The target was the IrrE N-terminal-like domain-containing protein from Aliiroseovarius pelagivivens: MLTPSAMSHQRSKDGAFSFVEDGIFFRSVVVHELAHAVMDPVPCPFDDCIVADEYIAYAMQVMSLPPSLQKKFGERPSAGQPVSRDKLSELMLFMSPDGFAQDVWAHLKQRPDACDYIGKVAGRDILLDRERFDSD

The starting binder was a nanobody, numbered sequentially along its chain: QVQLVESGGGLVQAGGSLRLSCAASRSLSRFYLVGWYRQAPGKQRELVADIDYFGNTNYADSVKGRFTIARDNAKNTAYLQMNSLKPEDTAVYYCNARRRPYFGSQLWGQGTQVTVSS

A model of the two together, with the target as the first chain:
């Protein structure tokens, strides 16, 4: 059984969510996992849509935070740079999941209508993943 | 769907060695984390060793120095070299893989029995 205290071991001590107290963080993780559950049955035109699904999950996770914490999250080091969709990649997710989360939020904030954009990503109208031939 | 198949288990005398293999049905290189867990009768499943996409390894204290995990993405296979085996290493060993660094589903093999006799 996961508790807020035990959940603290599932994030970096200096990561993107390190400033969020354990109770709020725990609830935000539940939101992240619910987003995965919602997206799981949605067909992907590729082997999987890990970038799109993580985009949605992190976006929803940050949106679940109180407004003051959302603002603080947006003040992280990567927030001052424009973020193109080309930087939102599987490799970047693996190299820095915290950096990926920050880039997702920054990218979303650059959209004229964040909710519309999320809906289009979830509906596979906007594709953040691509066909993979051999990743080896 | 990616499937994981373990092999290399068996009966071995204390002090001996075994090498477990975990063959993936598709590209293992797409997975962030691959590892081995074990479960002895009446005990909870516990992490033995894992290796991430970049080659960083992690070991349970009880096996450190005796076990070595390796990942061969070209062969879609992960290995657990087990040396200096002890009776307390007796368990069913399961291969595990995770597509994502945090959160998300894990894939499990069916397990392979390792029995270490005194």
């Amino acid at each position: 059984m996961l508790t807020p205290s035990a959940m603290s071991h599932q994030r970096s001590k200096d990561g993107a969510f390190s400033f969020v107290e354990d109770g709020i963080f725990f609830r935000s993780v539940v939101v992240h996992e619910l987003a995965h559950a919602v997206m799981d049955p949605v067909p992907c035109p590729f082997d999987d849509c890990i970038v799109a699904d993580e985009y949605i999950a992190y976006a929803m996770q940050v949106m679940s935070l109180p407004p003051s914490l959302q603002k603080k999250f947006g003040e992280r080091p990567s927030a001052g740079q424009p973020v193109s969709r080309d930087k939102l990649s599987e490799l970047m997710l693996f190299m820095s999941p915290d950096g990926f989360a920050q880039d997702v939020w920054a990218h979303l904030k650059q959209r004229p209508d964040a909710c519309d954009y999320i809906g289009k990503v979830a509906g596979r109208d906007i594709l953040l993943d691509r066909e993979r031939f051999d990743s080896d | 769907q990616v499937q994981l198949v373990e092999s290399g288990g068996g009966l071995v005398q204390a002090g001996g060695s075994l090498r477990l293999s975990c063959a993936a049905s598709r590209s293992l290189s797409r997975f962030y984390l691959v590892g081995w867990y074990r479960q002895a009768p009446g005990k909870q499943r516990e992490l033995v060793a894992d290796i991430d996409y970049f080659g960083n390894t992690n070991y349970a204290d009880s096996v450190k120095g005796r076990f070595t995990i390796a990942r061969d993405n070209a062969k879609n296979t992960a290995y657990l070299q087990m040396n200096s085996l002890k009776p307390e290493d007796t368990a069913v060993y399961y291969c595990n893989a995770r597509r994502r660094p945090y959160f998300g589903s894990q894939l499990w093999g069916q397990g392979t029995q390792v029995t270490v006799s005194s």

All structures and outcomes here were computed rather than measured, with each effect judged by comparing predicted interfaces.

## Design 1: position 100

With glycine in place of Arg100 in the binder's CDR3, the design was predicted to bind about as well as the starting nanobody, which remained the incumbent. The arginine had packed against the target's His36, Ile50 and Glu54 and formed a salt bridge with Glu54, whereas glycine only grazed Ile50.

The binder shifted, and new contacts may have offset the loss. Its Tyr32 reached the target's Pro97, its Tyr102 moved from Pro97 to Glu33, and its Phe103 exchanged His32 for Leu2.

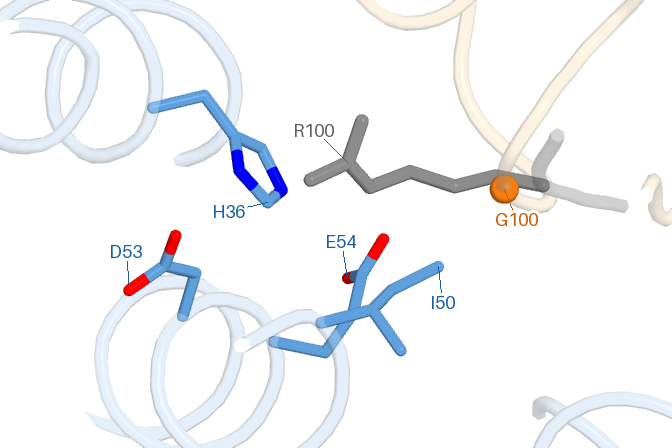
Glycine (orange) in place of Arg100 (gray), with the target's His36, Ile50, Asp53 and Glu54 in blue. In every panel, a dashed line is a polar contact in that particular model; the text goes by what most predictions agree on, which may be fewer bonds.

## Design 2: position 29

Phenylalanine in place of Ser29, in CDR1, was predicted to bind far worse. The serine had only brushed the target's Asp136, and the variant had no reliable docked structure. So faint a contact hardly explains the loss, though a bulky ring may have been difficult for the loop to accommodate.

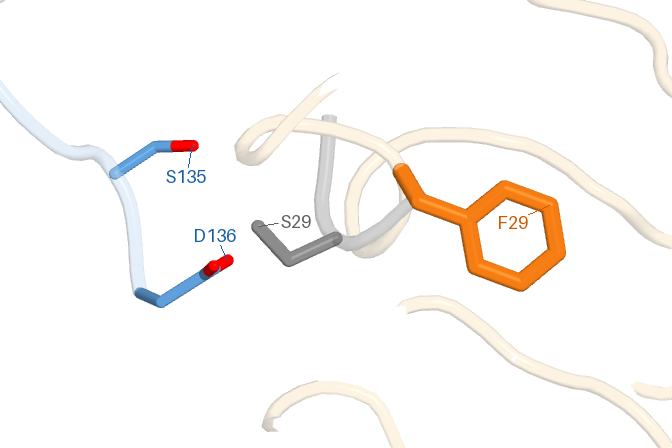
Phenylalanine in place of Ser29, overlaid on the earlier pose near the target's Ser135 and Asp136.

## Design 3: positions 30, 100 and 102

Tryptophan in place of Arg30, methionine in place of Arg100 and arginine in place of Tyr102 left predicted binding essentially unchanged, and the incumbent stayed.

In CDR1, Arg30 had formed salt bridges with the target's Asp47, Asp48 and Glu90, while lying near the like-charged Arg132. Tryptophan gave up those bridges and packed against Arg132. In CDR3, methionine lay against the target's Ile50, Glu54 and Leu93 without a salt bridge, and the new Arg102 kept the contact with Pro97 while pairing with Asp98. Gains and losses may have cancelled.

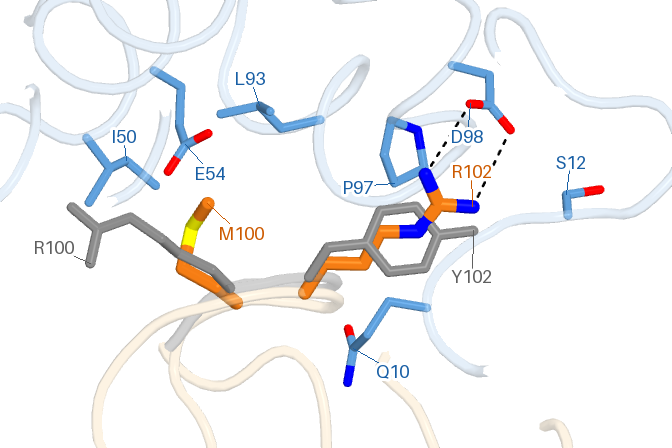
Arginine in place of Tyr102 and methionine in place of Arg100, with the target's Ile50, Glu54, Leu93, Pro97 and Asp98.

## Design 4: positions 33, 100 and 103

Arginine in place of Leu33, serine in place of Arg100 and glycine in place of Phe103 gave a design predicted to bind much worse. No convincing complex emerged. The binder's Leu33, in CDR1, had made no consistent contact, but its Phe103 had rested on the target's helical Val29, His32, Glu33 and Tyr58. Removing that ring along with the long Arg100 side chain stripped away much of CDR3's packing surface, although no single replacement could be blamed.

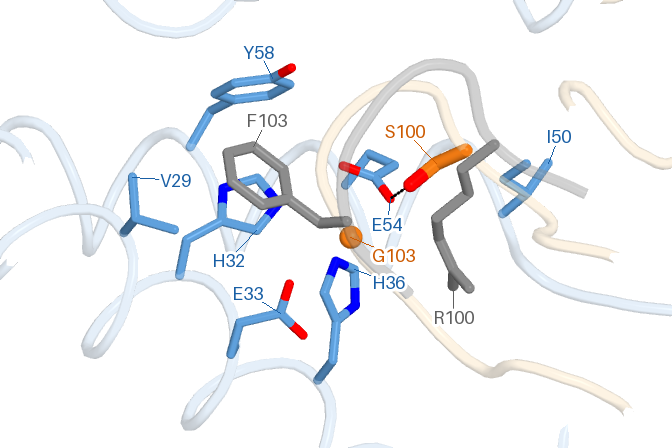
Glycine in place of Phe103 and serine in place of Arg100, with the target's Val29, His32, Glu33, His36, Ile50, Glu54 and Tyr58.

## Design 5: position 54

The design with tryptophan in place of Phe54, in CDR2, was predicted to bind worse. Both rings packed against the target's hydrophobic Leu91, Phe94 and Met95, and tryptophan added a hydrogen bond to the backbone of Phe94. The contacts therefore did not explain the decline, and the larger ring may simply have fitted less comfortably.

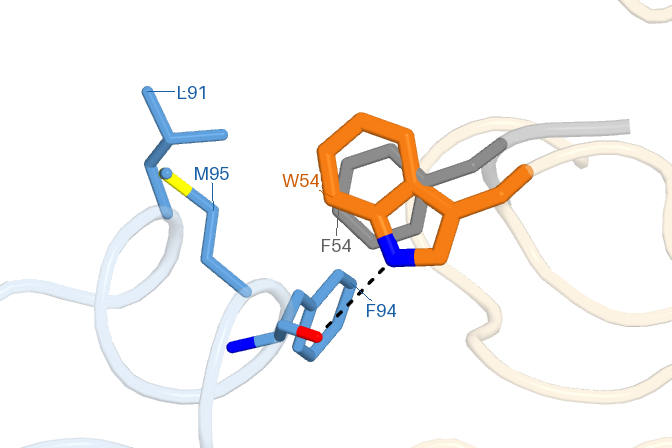
Tryptophan in place of Phe54, beside the target's Leu91, Phe94 and Met95.

## Design 6: position 100

Serine in place of Arg100, this time alone, was predicted to bind far worse. The arginine's packing and its salt bridge to the target's Glu54 were gone, and no dependable pose was found. Yet glycine, and methionine in combination, had been tolerated without that bridge. Glycine's flexibility and methionine's long nonpolar chain perhaps compensated in ways that a short, polar serine could not.

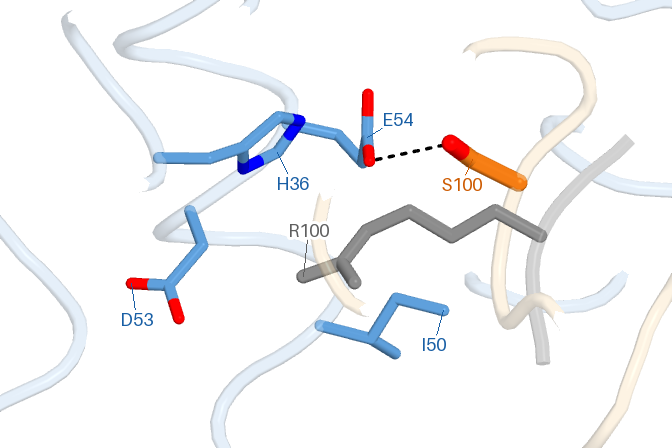
Serine in place of Arg100, near the target's His36, Ile50, Asp53 and Glu54.

## Design 7: positions 27, 29 and 30

Isoleucine in place of Ser27, asparagine in place of Ser29 and tyrosine in place of Arg30 together made a design predicted to bind worse. Both CDR1 serines had lightly touched the target's Asp136. Isoleucine found no lasting partner, asparagine hydrogen-bonded to the target's Asp48, and tyrosine traded the arginine's salt bridges for packing on Arg132. This design alone could not show which replacement was costly.

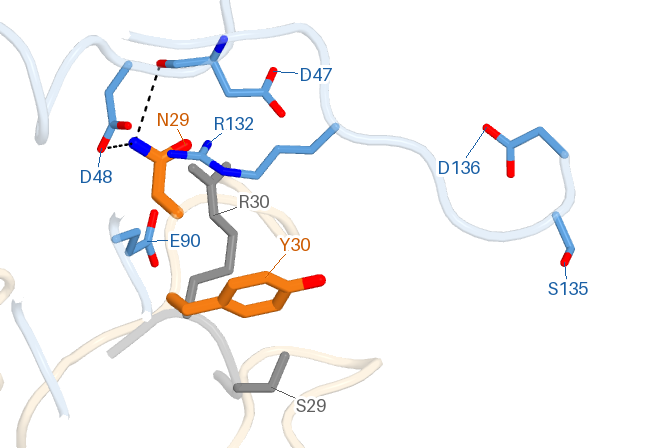
Tyrosine in place of Arg30 and asparagine in place of Ser29, with the target's Asp47, Asp48, Glu90, Arg132 and Asp136.

## Design 8: position 99

With glutamate in place of Arg99, in CDR3, the nanobody was predicted to bind far worse. The arginine had formed salt bridges with the target's Asp48 and Glu90 and lain against Ile50. The variant could not be placed with confidence, plausibly because it lost those bridges and brought a negative charge to an acidic site.

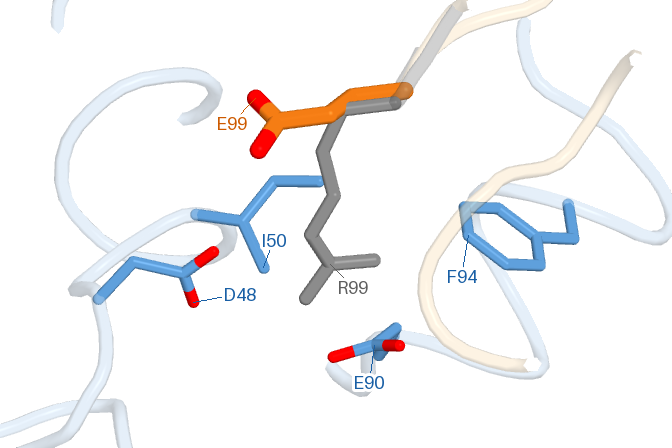
Glutamate in place of Arg99, overlaid on the earlier pose with the target's Asp48, Ile50, Glu90 and Phe94.

## Design 9: position 32

Predicted binding was much worse with glycine in place of Tyr32. This CDR1 tyrosine had packed against the target's Phe94, and without it the model found no settled binding position. Glycine offers no side chain to cover a hydrophobic ring and may also have loosened the loop.

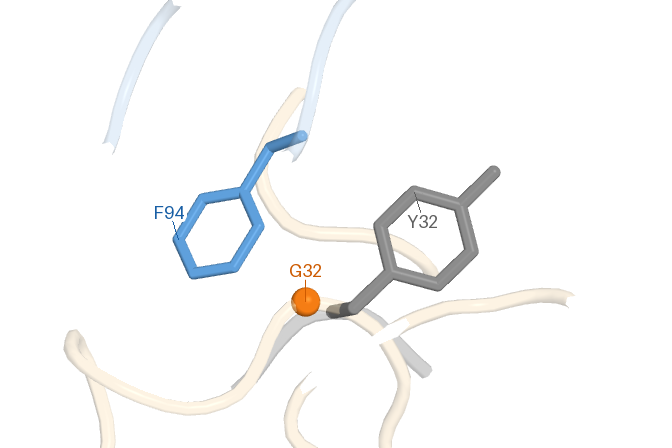
Glycine in place of Tyr32, next to the target's Phe94.

## Design 10: position 99

Asparagine in place of Arg99 was predicted to bind far worse, and it yielded no trustworthy complex. Because asparagine is neutral, repulsion alone could not account for both losses at this position. The target's Asp48 and Glu90 more likely needed the arginine's positive charge and reach.

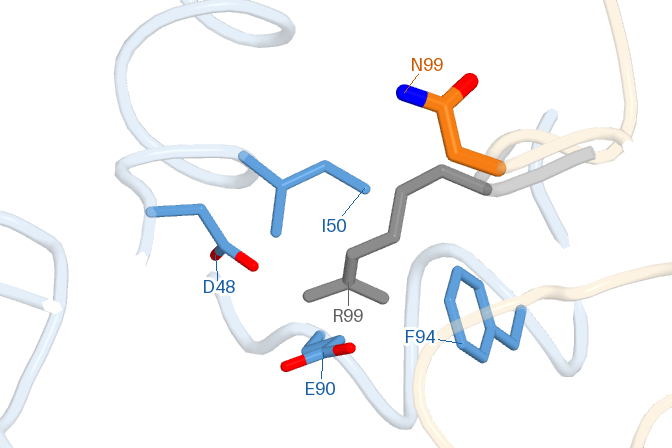
Asparagine in place of Arg99, with the target's Asp48, Ile50, Glu90 and Phe94.

## Design 11: positions 30, 99 and 103

A design with tyrosine in place of Arg30, isoleucine in place of Arg99 and proline in place of Phe103 was predicted to bind much worse. Its docking was uncertain. Both arginines that had paired with the target's Asp48 and Glu90 were gone, and proline removed an aromatic ring while constraining the CDR3 backbone. Losing Arg99 might have been enough, but the effects were not separated.

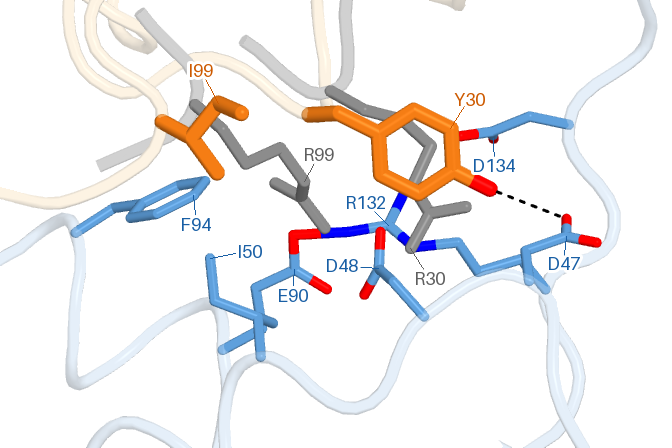
Tyrosine in place of Arg30 and isoleucine in place of Arg99, with the target's Asp47, Asp48, Ile50, Glu90 and Arg132.

## Design 12: positions 99, 100 and 103

Isoleucine in place of Arg99, lysine in place of Arg100 and leucine in place of Phe103 were together predicted to bind far worse, with no credible pose. Lysine preserved a positive charge and leucine a hydrophobic surface, but isoleucine could not form salt bridges with the target's Asp48 and Glu90. It was the likeliest cause, which left the milder replacements unjudged.

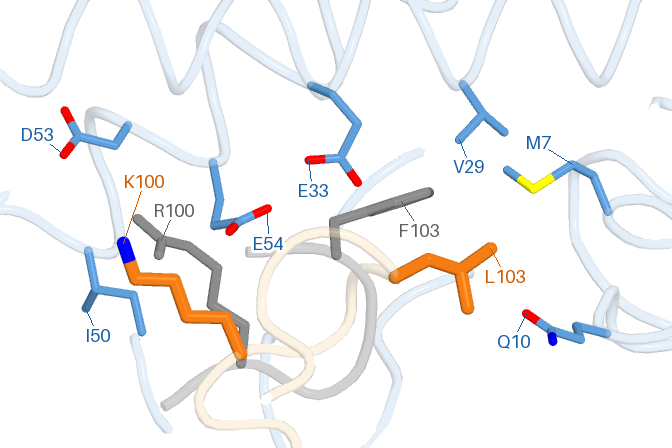
Leucine in place of Phe103 and lysine in place of Arg100, with the target's Val29, Glu33, Ile50 and Glu54.

## Design 13: positions 30, 54 and 100

With methionine in place of Arg30, leucine in place of Phe54 and asparagine in place of Arg100, predicted binding was far worse. The binder was not reliably placed. It had lost charges facing the target's Asp47, Asp48, Glu90 and Glu54, plus the ring against Leu91, Phe94 and Met95. Asparagine is short and polar like the serine tried at position 100, making it a reasonable but unproven suspect.

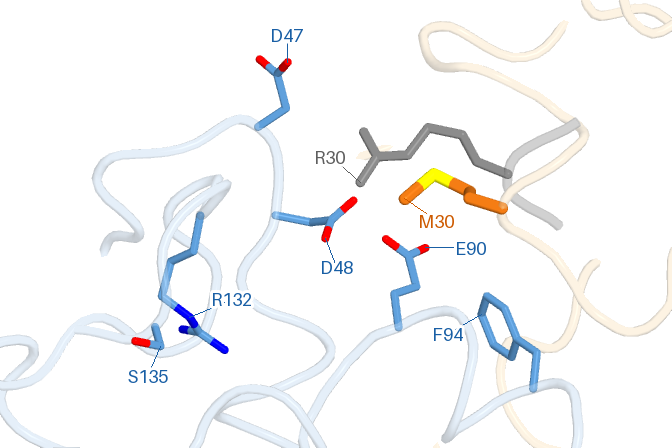
Methionine in place of Arg30, near the target's Asp47, Asp48, Glu90 and Arg132.

## Design 14: position 30

Tyrosine in place of Arg30, on its own, was predicted to bind better, and this design became the incumbent. The salt bridges gave way to a hydrogen bond with the target's Asp48 and packing against its Arg132. A neutral ring with a hydroxyl seemed to suit this mixed-charge spot, engaging the acid without repelling the arginine.

Elsewhere, the binder's Tyr102 gained a hydrogen bond to the target's Asp98, although its Arg26 and Arg99 now lay near Arg132. Since design 7 had carried the same tyrosine, its decline pointed to the accompanying replacements at positions 27 and 29.

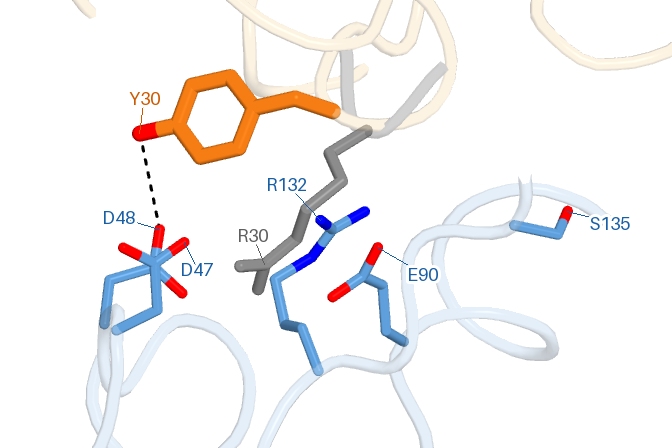
Tyrosine in place of Arg30, with the target's Asp47, Asp48, Glu90 and Arg132.

## Design 15: positions 30, 32 and 99

Lysine in place of Tyr30, phenylalanine in place of Tyr32 and histidine in place of Arg99 were predicted to bind far worse than the new incumbent. No well-defined complex resulted. Lysine returned a positive charge to the vicinity of the target's Arg132, while phenylalanine removed only a hydroxyl from the ring facing Phe94. Histidine, shorter than arginine and mostly neutral, was probably a poor partner for the target's Asp48 and Glu90.

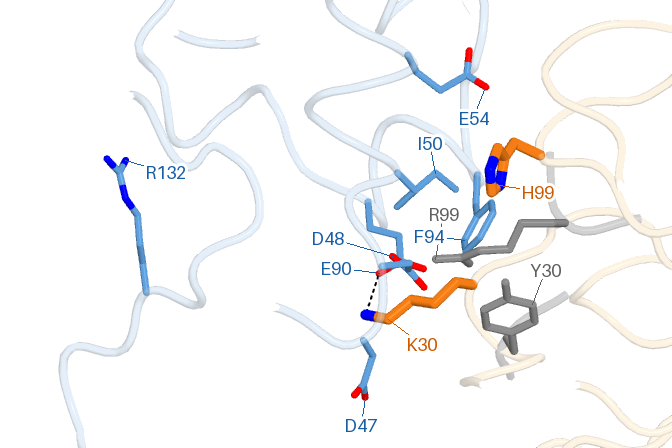
Lysine in place of Tyr30 and histidine in place of Arg99, with the target's Asp47, Asp48, Glu90 and Arg132.

## Design 16: positions 26, 29 and 30

The combination of glutamate in place of Arg26, phenylalanine in place of Ser29 and arginine in place of Tyr30 was predicted to bind much worse. In the incumbent's CDR1, Arg26 had a salt bridge to the target's Asp47, and Ser29 had a backbone hydrogen bond to its Arg132. The variant lacked a believable pose. Phenylalanine at position 29 had already been damaging alone, so the charge reversal and the return to arginine could not be assessed.

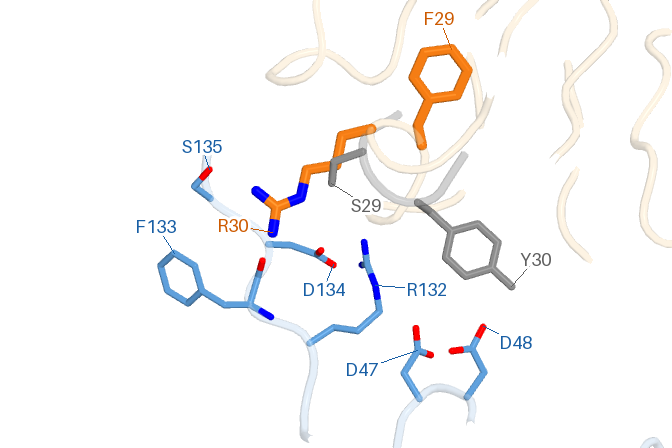
Arginine in place of Tyr30 and phenylalanine in place of Ser29, overlaid on the earlier pose with the target's Asp47, Asp48 and Arg132.

## Design 17: positions 32, 54 and 104

Leucine in place of Tyr32, valine in place of Phe54 and leucine in place of Gly104 gave a design predicted to bind better, and it took over as the incumbent. The binder's Leu32 kept the contact with the target's Phe94 and added Pro97, while its smaller Val54 touched only Met95. In CDR3, Leu104 retained the glycine's backbone hydrogen bond to the target's Glu33 and added side-chain packing there.

The pose also moved. The binder's Tyr53 gained contact with the target's Met95 and its Arg99 with Phe94. Its Pro101 left Leu93 and Phe94 for Glu54, and its Tyr30 lost the hydrogen bond to Asp48. The aliphatic side chains may have allowed a closer overall fit, but none could be credited individually.

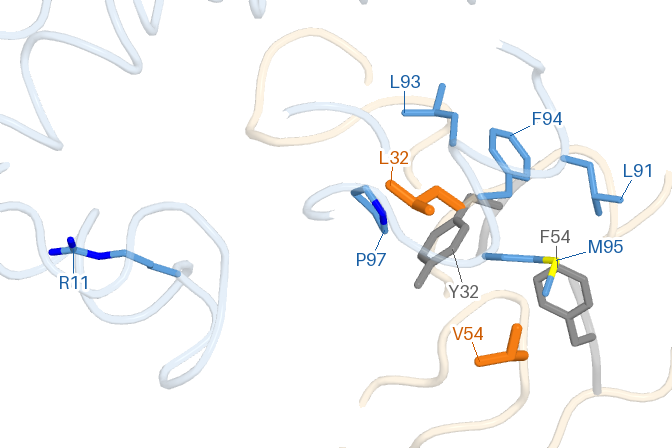
Valine in place of Phe54 and leucine in place of Tyr32, with the target's Leu91, Phe94, Met95 and Pro97.

## Design 18: positions 53, 99 and 104

Leucine in place of Tyr53, phenylalanine in place of Arg99 and asparagine in place of Leu104 were predicted to bind far worse, and no confident placement emerged. In CDR2, Tyr53 had covered the target's Leu91, Phe94 and Met95, while the binder's Leu104 had leaned on Glu33. Both contacts may have suffered, and phenylalanine could not reproduce the salt bridges to the target's Asp48 and Glu90, a loss shared by every replacement of Arg99.

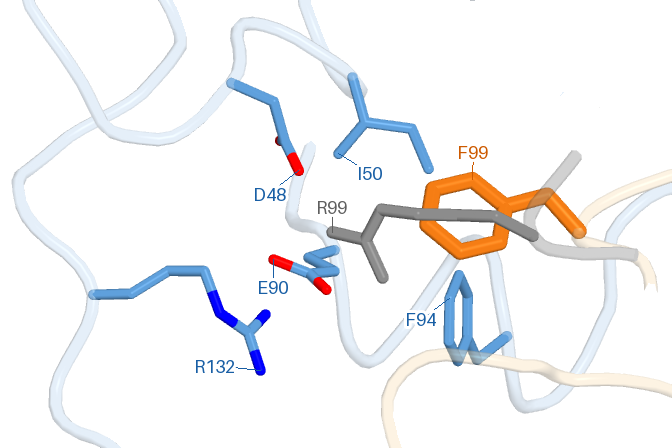
Phenylalanine in place of Arg99, overlaid on the earlier pose with the target's Asp48, Ile50, Glu90, Phe94 and Arg132.

## The final design and the target's preferences

Design 17 was the best overall and was predicted to bind better than the start, with a confidently modelled interface. It carried tyrosine in place of Arg30, leucine in place of Tyr32, valine in place of Phe54 and leucine in place of Gly104: QVQLVESGGGLVQAGGSLRLSCAASRSLSYFLLVGWYRQAPGKQRELVADIDYVGNTNYADSVKGRFTIARDNAKNTAYLQMNSLKPEDTAVYYCNARRRPYFLSQLWGQGTQVTVSS

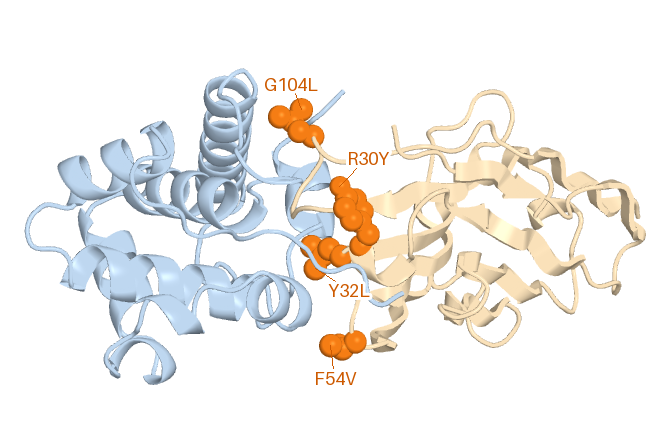
The final complex, with the target in pale blue, the binder in pale orange and the changed side chains as orange spheres.

The predictions most clearly favored arginine at binder position 99, facing the target's Asp48 and Glu90. At binder position 30, near the target's Arg132, they preferred tyrosine to arginine, although it held no steady contact in the final pose. Over the target's Leu91, Phe94, Met95 and Pro97, they favored hydrophobic cover from the binder's Leu32, Tyr53 and Val54.

The rest of CDR3 lay along the target's helices. The binder's Arg100 paired with Glu54, though that bridge appeared dispensable, and its Pro101 packed on Glu54 and Tyr58. Its aromatic Tyr102 and Phe103, never replaced singly, covered the area around the target's Val29 and Glu33, where Leu104 added packing and a backbone hydrogen bond.

The predictions argued against giving up the binder's Arg99, and against phenylalanine at position 29, glycine at 32, tryptophan at 54 and serine at 100.